A tyrosine on one strand of 7,8-dihydroneopterin aldolase from Nitriliruptoria sits at the center of this antibody's modelled binding site. Nearby are several arginines and a loop carrying a histidine between two prolines. The binder is an Fv, the paired variable domains of a heavy and a light chain. Every structure and binding effect described here is computed, not measured.

Target sequence: MGAGDRIELVGLRAYGRHGVQPEEHTRGQPFVVDVTLSVDLRGAGASDALRDTVDYGALADRVRAAITDTRFDLIEALAEHVAGLALDEPRVEEASVRVAKPHAPVPADVGEVAVSVTRSRESAS

Starting antibody: VH: QVQLVESGGGVVQPGRSLRLSCASSGFTVRKYDVHWVRQPPGKGLEWVAFIKGGSGDKYYSDSVKGRFTISRDNSKNTVYLQMNSLRAEDTALYYCARALTEYSYDQYLAYWGQGTLVTVSS VL: EIVLTQSPSSLSASVQDRVTITCRASQVVNKVLAWFQQKPGKAPKLLIYAASTLQSGVPSRFRGSGSGTDFTLTISSLQPEDFATYYCQQVFYVPFTFGGGTKVDIK

This is the structural model for those sequences.
């Protein structure tokens, strides 16, 4: 067991239409997504073989497409969806997903609005 | 250092097409967000479109959506604006502009070309 | 779309005057607003971004302030080279709309 071994996709940026306000359904605004994958990296580290690791380039493309091509009212739902994409990778034991909404219209002086979820094969089943 | 040069403007009749070019140097169009902004003679500025660095995702104003297509050729370091079904209200000086930083989600337009004039009249 | 209303549309001022221009957004844009200067026959020049951050190379007499819907550009001591048209732009939501402009003329 590679305790603490992780792959990190940090700062995935795309425009999407997620939000509860009607204007958000038709207007584009930025979202920032971080994905942390719990994966045993010892096999890939020893073999130097691409087949022994997660294709994180392909996963990053699917996450970007999820931001752009889906529409949810809540960023909690987007985070759940991205976690599902990550767990579709067989080697991934656990996925942590953070979705930030830098241009959330907030009256308070808030630095950002974000949600984080963590899902594992046990909790996902 | 950072330089954007627009070309391809001219006088055309309504319903015709033009393609504008934004030849860029001092940065890689693949890594930066590039915008088109237009200004009708004697009037204010109007945002037209942008293309994201990396992904190449494209965004348009409602006034041009379905008629204009933004694109890029990374090998020529050039961004294009294909303008179809041109109307009199598309008459303007067309600028290309680059966002301040690479990998930015904030589209502050720090670098501009000098513009190319498009006149649509019968 | 988000409408930006600039006030005044034009003004006349003397060298060394304090000049204030306002930009009001039709909805909240937090601090995601820029100011541009444009002289006749020239491309716009970015002055201020993120409502109050001075772009590199811009004189310190330019100051931006505001948040939410109400924004102000101030020129503390107007210089001869400051006679131009000024625009605000929101880059909060697509489409990234501009204000109608404020022309600053010599008195």
């Amino acid at each position: 067991m590679g305790a603490g071994d992780r792959i990190e996709l940090v700062g995935l940026r795309a425009y999407g239409r997620h939000g509860v306000q009607p204007e958000e359904h038709t207007r584009g605004q930025p979202f920032v997504v971080d994905v942390t994958l719990s994966v045993d990296l010892r096999g890939a580290g020893a073999s130097d073989a691409l087949r022994d690791t997660v294709d994180y380039g392909a996963l990053a493309d699917r996450v970007r497409a999820a931001i752009t091509d889906t529409r949810f009212d809540l960023i909690e739902a987007l985070a759940e969806h991205v976690a599902g994409l990550a767990l579709d990778e067989p080697r991934v034991e656990e996925a942590s997903v953070r979705v930030a909404k830098p241009h959330a219209p907030v009256p308070a002086d808030v630095g950002e609005v974000a949600v984080s979820v963590t899902r594992s094969r046990e909790s996902a089943s | 250092q950072v330089q954007l040069v627009e070309s391809g403007g001219g006088v055309v009749q309504p319903g015709r097409s033009l393609r504008l070019s934004c030849a860029s140097s001092g940065f890689t169009v693949r890594k930066y967000d590039v915008h088109w902004v237009r200004q009708p003679p004697g009037k204010g500025l109007e945002w037209v479109a942008f293309i994201k660095g990396g992904s190449g995702d494209k965004y348009y104003s409602d006034s041009v959506k379905g008629r204009f297509t933004i694109s890029r050729d990374n090998s020529k370091n050039t961004v294009y604006l294909q303008m179809n079904s041109l109307r009199a209200e598309d008459t303007a000086l067309y600028y290309c502009a680059r966002a301040l930083t690479e990998y930015s989600y904030d589209q502050y337009l720090a670098y501009w070309g000098q513009g190319t004039l498009v006149t649509v009249s019968s | 779309e988000i409408v930006l209303t600039q006030s005044p549309s034009s003004l006349s001022a003397s060298v060394q005057d304090r000049v204030t221009i306002t930009c009001r957004a039709s909805q909240v844009v937090n601090k995601v607003l820029a100011w541009f200067q444009q002289k006749p026959g020239k491309a716009p020049k970015l002055l201020i971004y993120a409502a109050s951050t001075l772009q590199s190379g811009v004189p310190s007499r330019f100051r931006g302030s505001g948040s939410g819907t109400d924004f102000t550009l101030t020129i503390s001591s107007l210089q001869p080279e400051d006679f131009a048209t000024y625009y605000c732009q929101q880059v909060f939501y697509v489409p990234f709309t501009f204000g109608g402009g404020t022309k600053v003329d010599i008195k």

Antibody residues carry the prefix H: or L: for the heavy or light chain, and target residues have no prefix, so the central tyrosine is simply Y15. Numbering runs sequentially along each chain rather than following an antibody scheme. Each candidate is compared with the design it is made from, the best so far, which we call the parent.

## Removing a hydroxyl in CDR-H3

What does H:Y105→F do to a tyrosine that lies against R13, P30, V32 and P102 and hydrogen bonds to Y15 through its backbone?

Computed binding holds about level, and the parent stays. Phenylalanine keeps all of these contacts. Since it lacks only the hydroxyl, the ring and backbone probably do the work here.

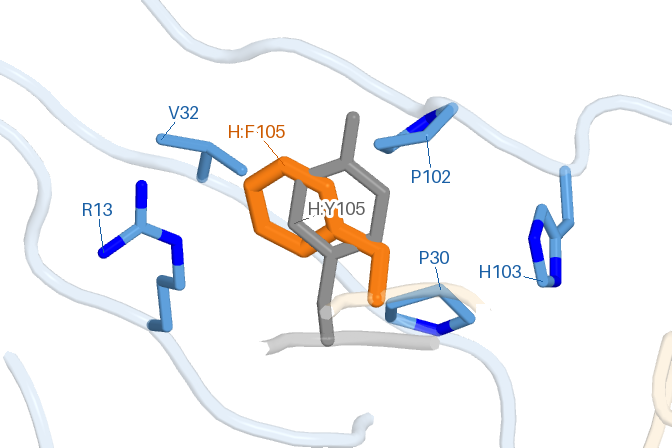
H:Y105→F, with the old side chain in gray, the new one in orange, and target residues R13, P30, V32, P102 and H103 in blue. The close-ups each come from a single predicted structure, whose polar contacts are dashed; the text goes by what most predictions agree on, which may be fewer bonds.

## Leucine at L:92

In CDR-L3, L:F92 rests on H103 and P105, and its backbone hydrogen bonds to H103. How does L:F92→L fare?

It underperforms badly in silico and is dropped. No reliable bound structure emerges, so there are no new contacts to inspect. Leucine is still hydrophobic, but its branched shape may be a poor substitute for a flat face against histidine and proline rings.

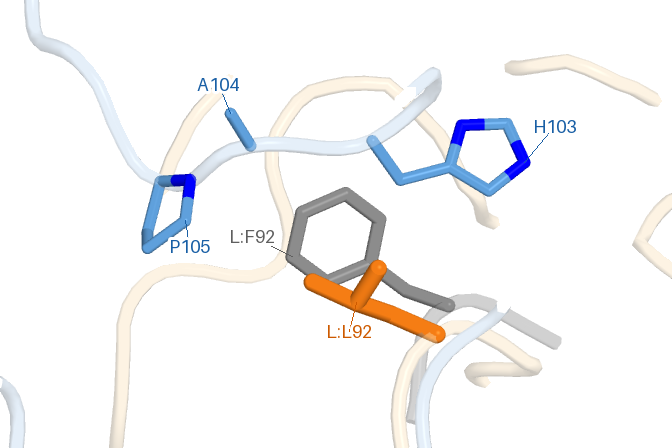
L:F92→L beside target residues H103, A104 and P105.

## Isoleucine at L:96

Further along the same loop, L:F96 presses against Y15. What follows from L:F96→I?

The predicted effect is strongly negative, and phenylalanine stays. This candidate cannot be placed on the target with confidence. A plausible reading is that Y15 favors an aromatic neighbor here, and the shorter, branched isoleucine cannot supply the same surface.

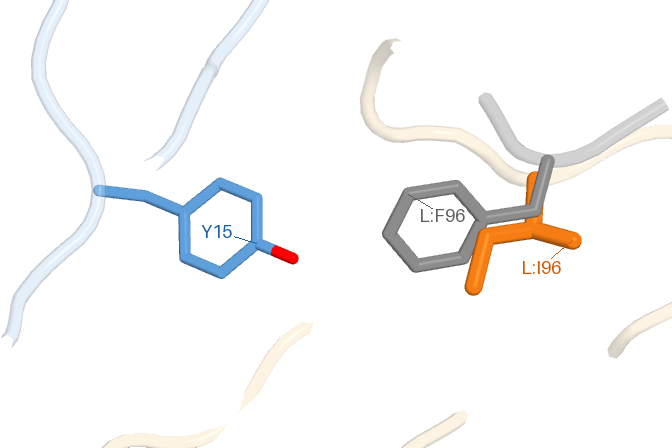
L:F96→I next to the target's Y15.

## An acid at H:59

The heavy chain also meets Y15, through H:Y59 in CDR-H2. What happens with H:Y59→D?

Computed binding goes down, so the parent is kept. The candidate's position on the target is uncertain. Aspartate replaces a broad ring with a small charged group that prefers water, which probably gives up the packing against Y15.

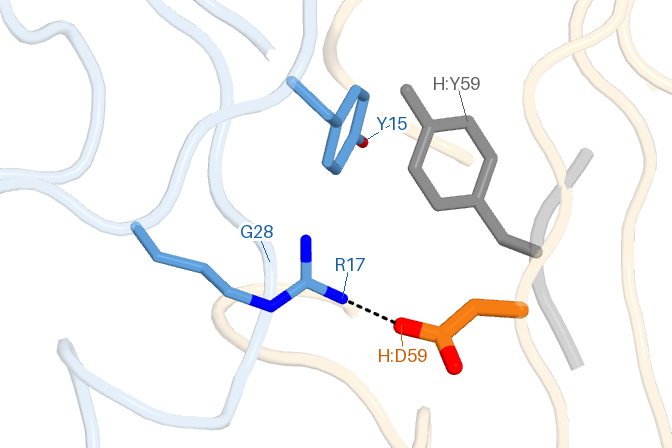
H:Y59→D with target residues Y15, R17 and G28.

## Threonine at L:92

What if L:F92→T puts a small polar side chain where phenylalanine covers H103 and P105?

The mutation is expected to hurt and is not kept. Again there is no trustworthy complex, and losing the ring is the likely cause. The penalty is smaller than with the bulkier leucine, though, so size alone does not explain this position.

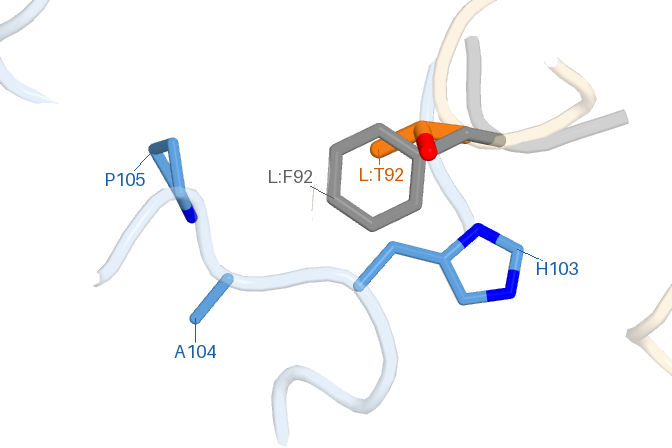
L:F92→T near target residues H103, A104 and P105.

## Tyrosine at L:92

L:F92→Y retains the ring that meets H103 and P105 and adds a hydroxyl at its tip. Does that addition matter?

Computed binding falls sharply, and the parent stands. Without a dependable bound structure the cause is a guess, but the hydroxyl may lack room or a hydrogen-bonding partner. The same chemical difference hardly registers at H:105, so whether a swap is conservative depends on its surroundings.

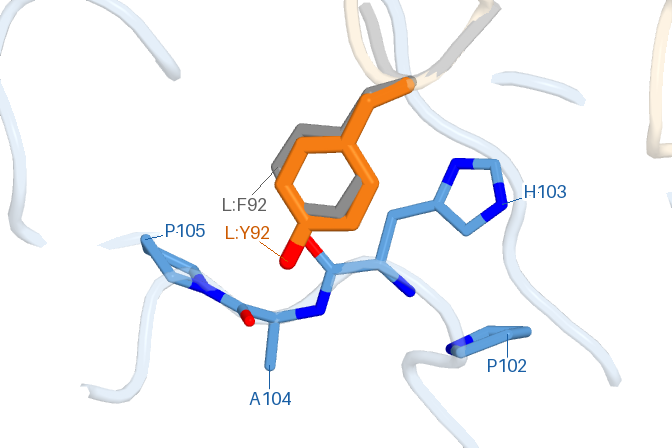
L:F92→Y alongside target residues P102, H103, A104 and P105.

## Glycine at H:59

How does the design respond to H:Y59→G, which removes a side chain that leans on Y15?

This candidate underperforms by a wide margin in silico and is discarded. Its binding geometry is unresolved. Glycine offers Y15 no side chain to lie against, and its extra flexibility may also loosen CDR-H2.

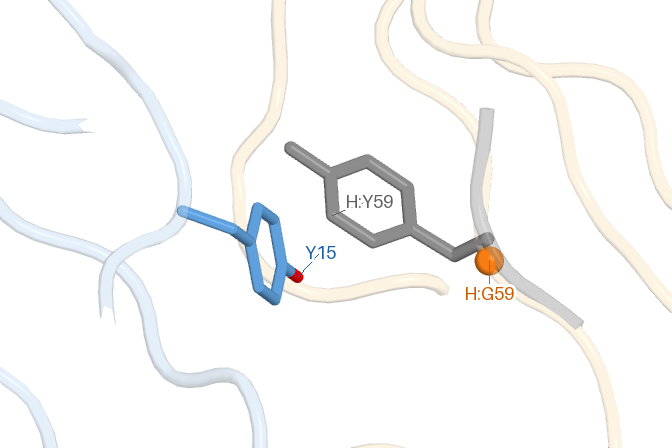
H:Y59→G near the target's Y15, with the candidate laid onto the parent's pose.

## Tryptophan at H:59

H:Y59→W exchanges that same tyrosine beside Y15 for a larger, fused ring system. What is the result?

Computed binding goes up substantially, and this candidate becomes the parent. Tryptophan keeps the contact with Y15 and also reaches G16, R17 and G28. Glycines leave the target's backbone exposed, and a broad, flat indole is well suited to covering it. Together with the aspartate and glycine results, this suggests that the position rewards aromatic surface.

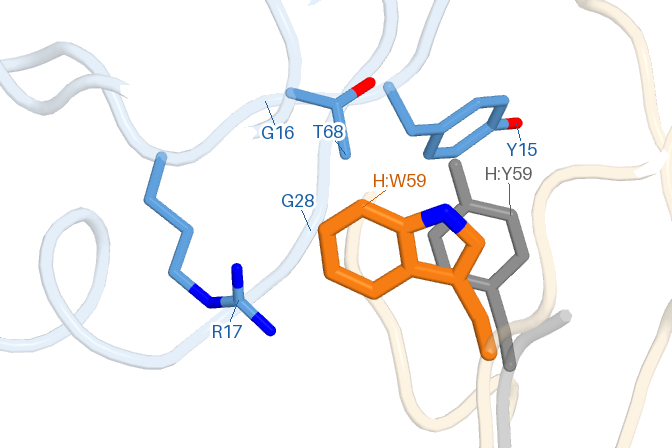
H:Y59→W among target residues Y15, G16, R17, G28 and T68.

## Methionine at H:52

Also in CDR-H2, H:K52 lies against Y15. With H:W59 in place, what does H:K52→M do?

The predicted effect is positive, and the new parent carries both H:M52 and H:W59. Methionine touches R13 and A14 as well as Y15. Elsewhere, H:D33 gains a salt bridge with R13, H:S104 gains a backbone hydrogen bond to it, and L:K31 forms a salt bridge with D109, while H:Y105 loses its packing against R13.

Methionine is long and flexible like lysine, but uncharged. It probably fits more comfortably along this strand and may let the positive R13 settle among its new partners.

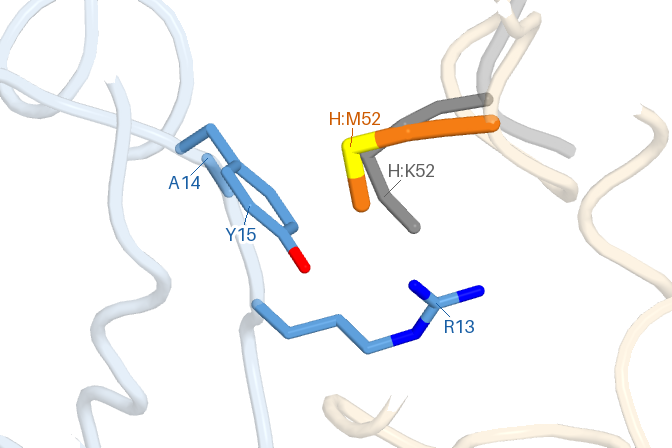
H:K52→M against target residues R13, A14 and Y15.

## Removing a hydroxyl in CDR-H1

H:Y32 has no consistent contact with the target. Does H:Y32→F make a difference?

The predicted effect is roughly neutral, and the mutation is left behind. Phenylalanine finds no lasting contact either. The salt bridge between L:K31 and D109 disappears, hinting that this pairing contributes little.

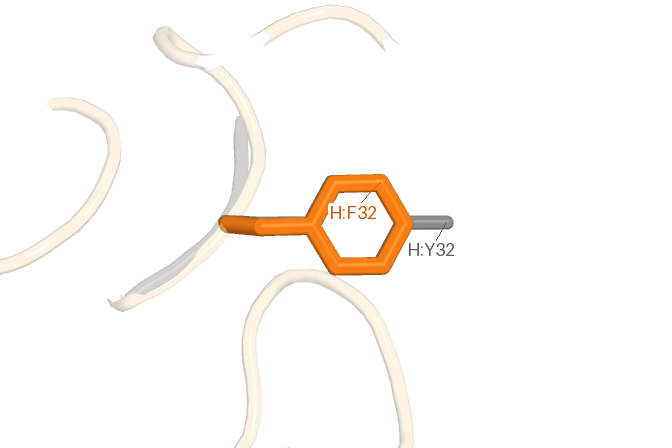
H:Y32→F, with no target residue near enough to be drawn.

## A ring at L:30

In CDR-L1, L:N30 hydrogen bonds to the backbone of A104. What comes of trading its amide for a ring with L:N30→F?

The candidate underperforms in silico, so asparagine stays. Phenylalanine settles against P105 and V106, but the hydrogen bond is gone, L:F92 loses its contact with P105, and L:K31 parts from D109. New hydrogen bonds from L:E1 and L:Q27 to R27, and renewed contact between H:W59 and G16, do not make up the difference. The new ring may be taking surface from L:F92 while leaving a backbone group without its partner.

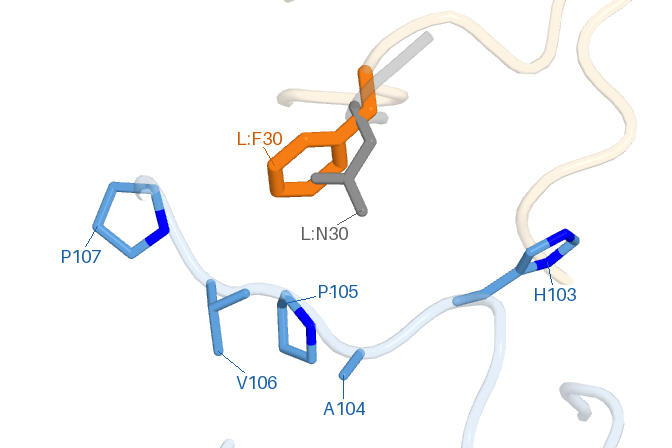
L:N30→F beside the target loop from H103 to P107.

## Leucine at L:91

L:V91 in CDR-L3 only grazes H103. What does the extra carbon of L:V91→L change?

Computed binding scarcely moves, and the parent remains. Leucine makes the same glancing contact, which suggests that neither side chain supplies much of the interface.

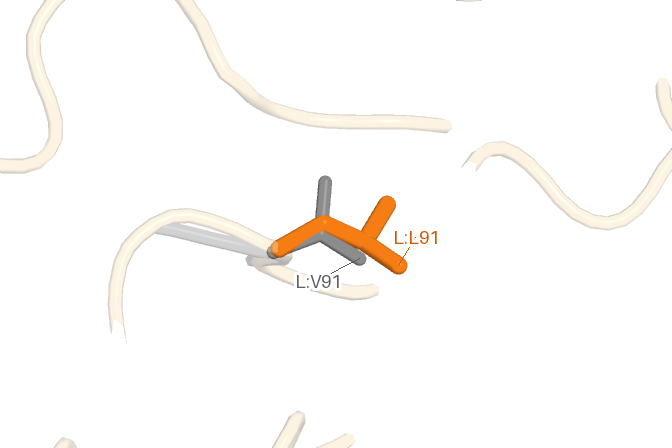
L:V91→L, with no target residue within drawing distance.

## Histidine at L:93

In the current parent, L:Y93 spreads across E24, R27 and Q29. How does the smaller ring of L:Y93→H compare?

It performs about equally in silico and is not adopted. Histidine keeps R27 and Q29, gives up E24, and hydrogen bonds to the backbone of H103. Meanwhile H:W59 picks up G16 and L:I2 meets R27, but H:K65 comes close to the similarly charged R17. These gains and losses may simply cancel.

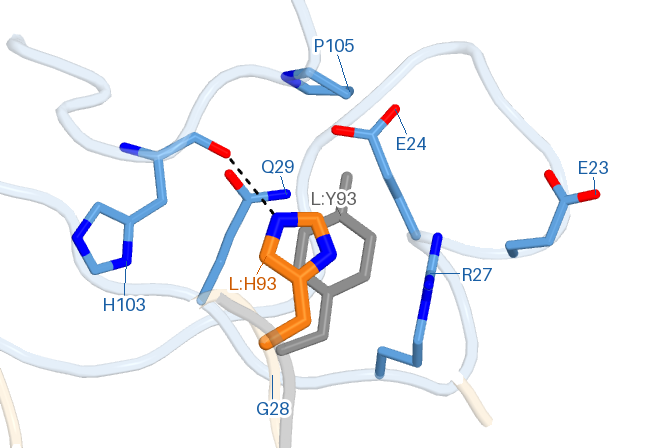
L:Y93→H with target residues including E24, R27, Q29 and H103.

## Asparagine at H:103

H:Y103 in CDR-H3 now just brushes R13. What happens when H:Y103→N replaces its ring with a small amide?

The mutation is expected to make little difference, and tyrosine is retained. Asparagine touches R13 just as lightly, so the ring seems dispensable. The bridge from L:K31 to D109 is again lost at no evident cost.

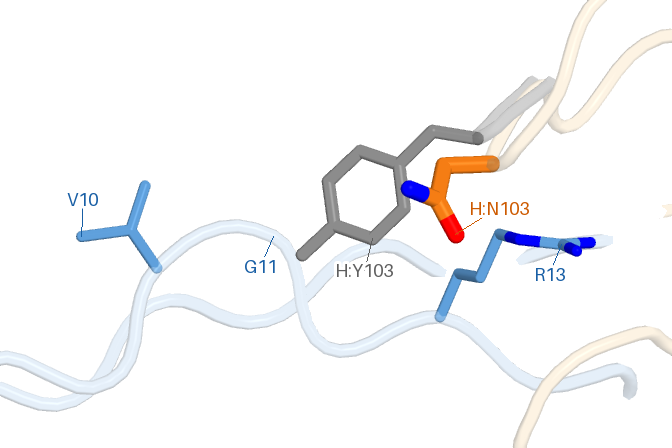
H:Y103→N near target residues V10, G11 and R13.

## Threonine at H:57

H:D57 in CDR-H2 forms a salt bridge with R64 on a target helix. How does the uncharged replacement H:D57→T perform?

Computed binding goes down, and aspartate keeps its place. Threonine loses the salt bridge and makes only a faint contact with T68. Unlike the pairing at D109, this charge pair appears to be worth preserving.

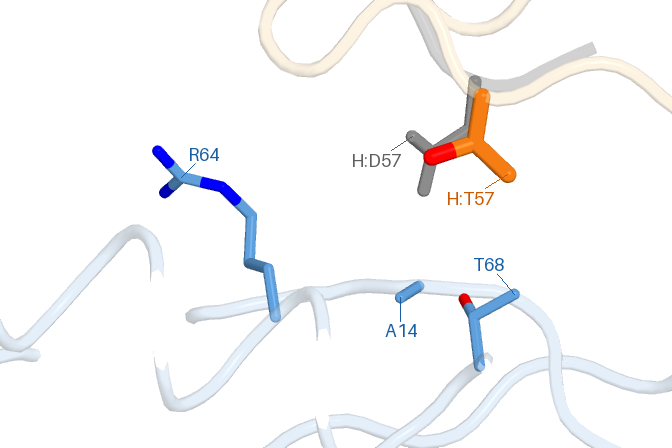
H:D57→T with target residues A14, R64 and T68.

## Glutamate at H:52

H:M52 lies along R13, A14 and Y15. What does H:M52→E do by bringing a negative charge near that arginine?

The predicted effect is negative, so methionine stays. Glutamate still touches Y15 and hydrogen bonds to its backbone, and H:Q107 gains packing against Y15. However, the contacts from H:52 to R13 and A14 are lost, and glutamate forms no salt bridge. With methionine ahead of both lysine and glutamate, the position seems to prefer nonpolar packing to either charge.

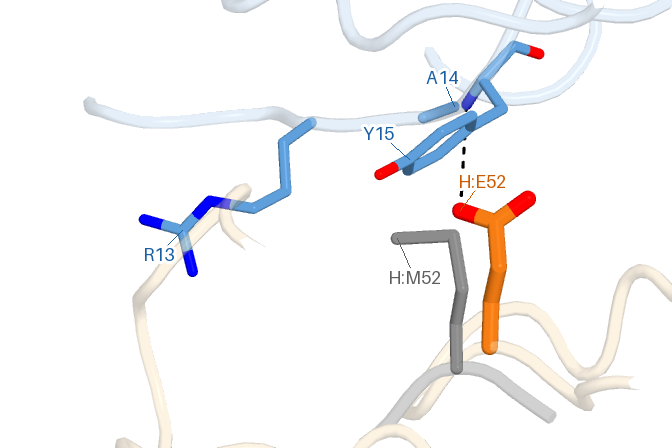
H:M52→E beside target residues R13, A14 and Y15.

## Leucine at L:92 in a new background

L:F92 still rests on H103 and P105. How does L:F92→L fare now that the parent carries H:M52 and H:W59?

It is again expected to hurt severely, and is rejected. This time there is a structure to read: leucine keeps the backbone hydrogen bond and the packing with H103, but loses P105. Added packing between H:D57 and R64 does not compensate. Phenylalanine's value probably lies in spanning both the histidine and the proline.

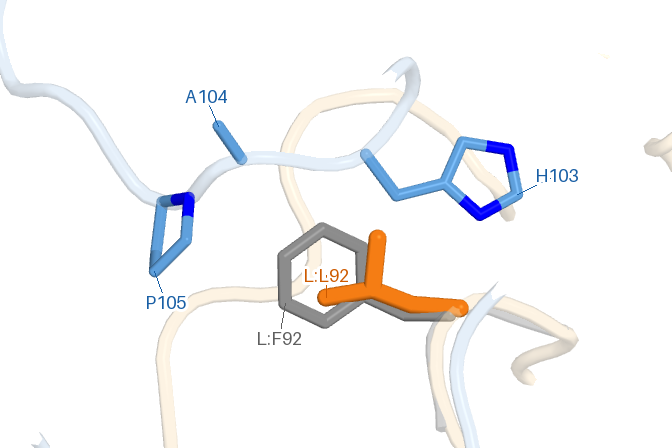
L:F92→L in the updated parent, with target residues H103, A104 and P105.

## What the target favors

The best design overall carries H:K52→M + H:Y59→W. It far outperforms the starting antibody in silico, and its interface is predicted with confidence.

Final antibody: VH: QVQLVESGGGVVQPGRSLRLSCASSGFTVRKYDVHWVRQPPGKGLEWVAFIMGGSGDKWYSDSVKGRFTISRDNSKNTVYLQMNSLRAEDTALYYCARALTEYSYDQYLAYWGQGTLVTVSS VL: EIVLTQSPSSLSASVQDRVTITCRASQVVNKVLAWFQQKPGKAPKLLIYAASTLQSGVPSRFRGSGSGTDFTLTISSLQPEDFATYYCQQVFYVPFTFGGGTKVDIK

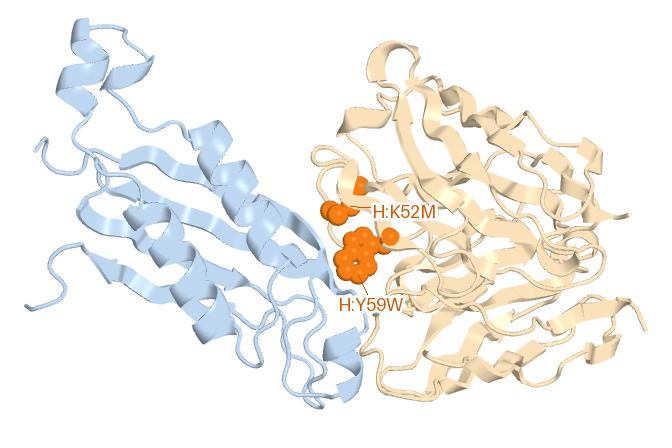
The whole final complex, with the target in pale blue, the antibody in pale orange, and the side chains changed by H:K52→M + H:Y59→W as orange spheres.

The predictions favor aromatic and nonpolar side chains around Y15. That means a broad tryptophan at H:59, an uncharged methionine at H:52 and phenylalanine at L:96, with the untested H:F50 and L:V94 completing the cluster. At the loop from H103 to P105, they favor phenylalanine at L:92 over every alternative tried, along with an asparagine at L:30 that hydrogen bonds to the backbone of A104. An acid at H:57 suits R64. H:D33 pairs similarly with R13, though no candidate isolates its contribution.

There is more freedom at H:32, H:103, L:91 and L:93, where the replacements tried leave computed binding about level, and H:105 accepts tyrosine or phenylalanine. The predictions argue against removing the rings at H:59 and L:96, placing a charge at H:52, neutralizing H:57, putting a bulky hydrophobic group at L:30, or altering L:F92 by as little as a hydroxyl.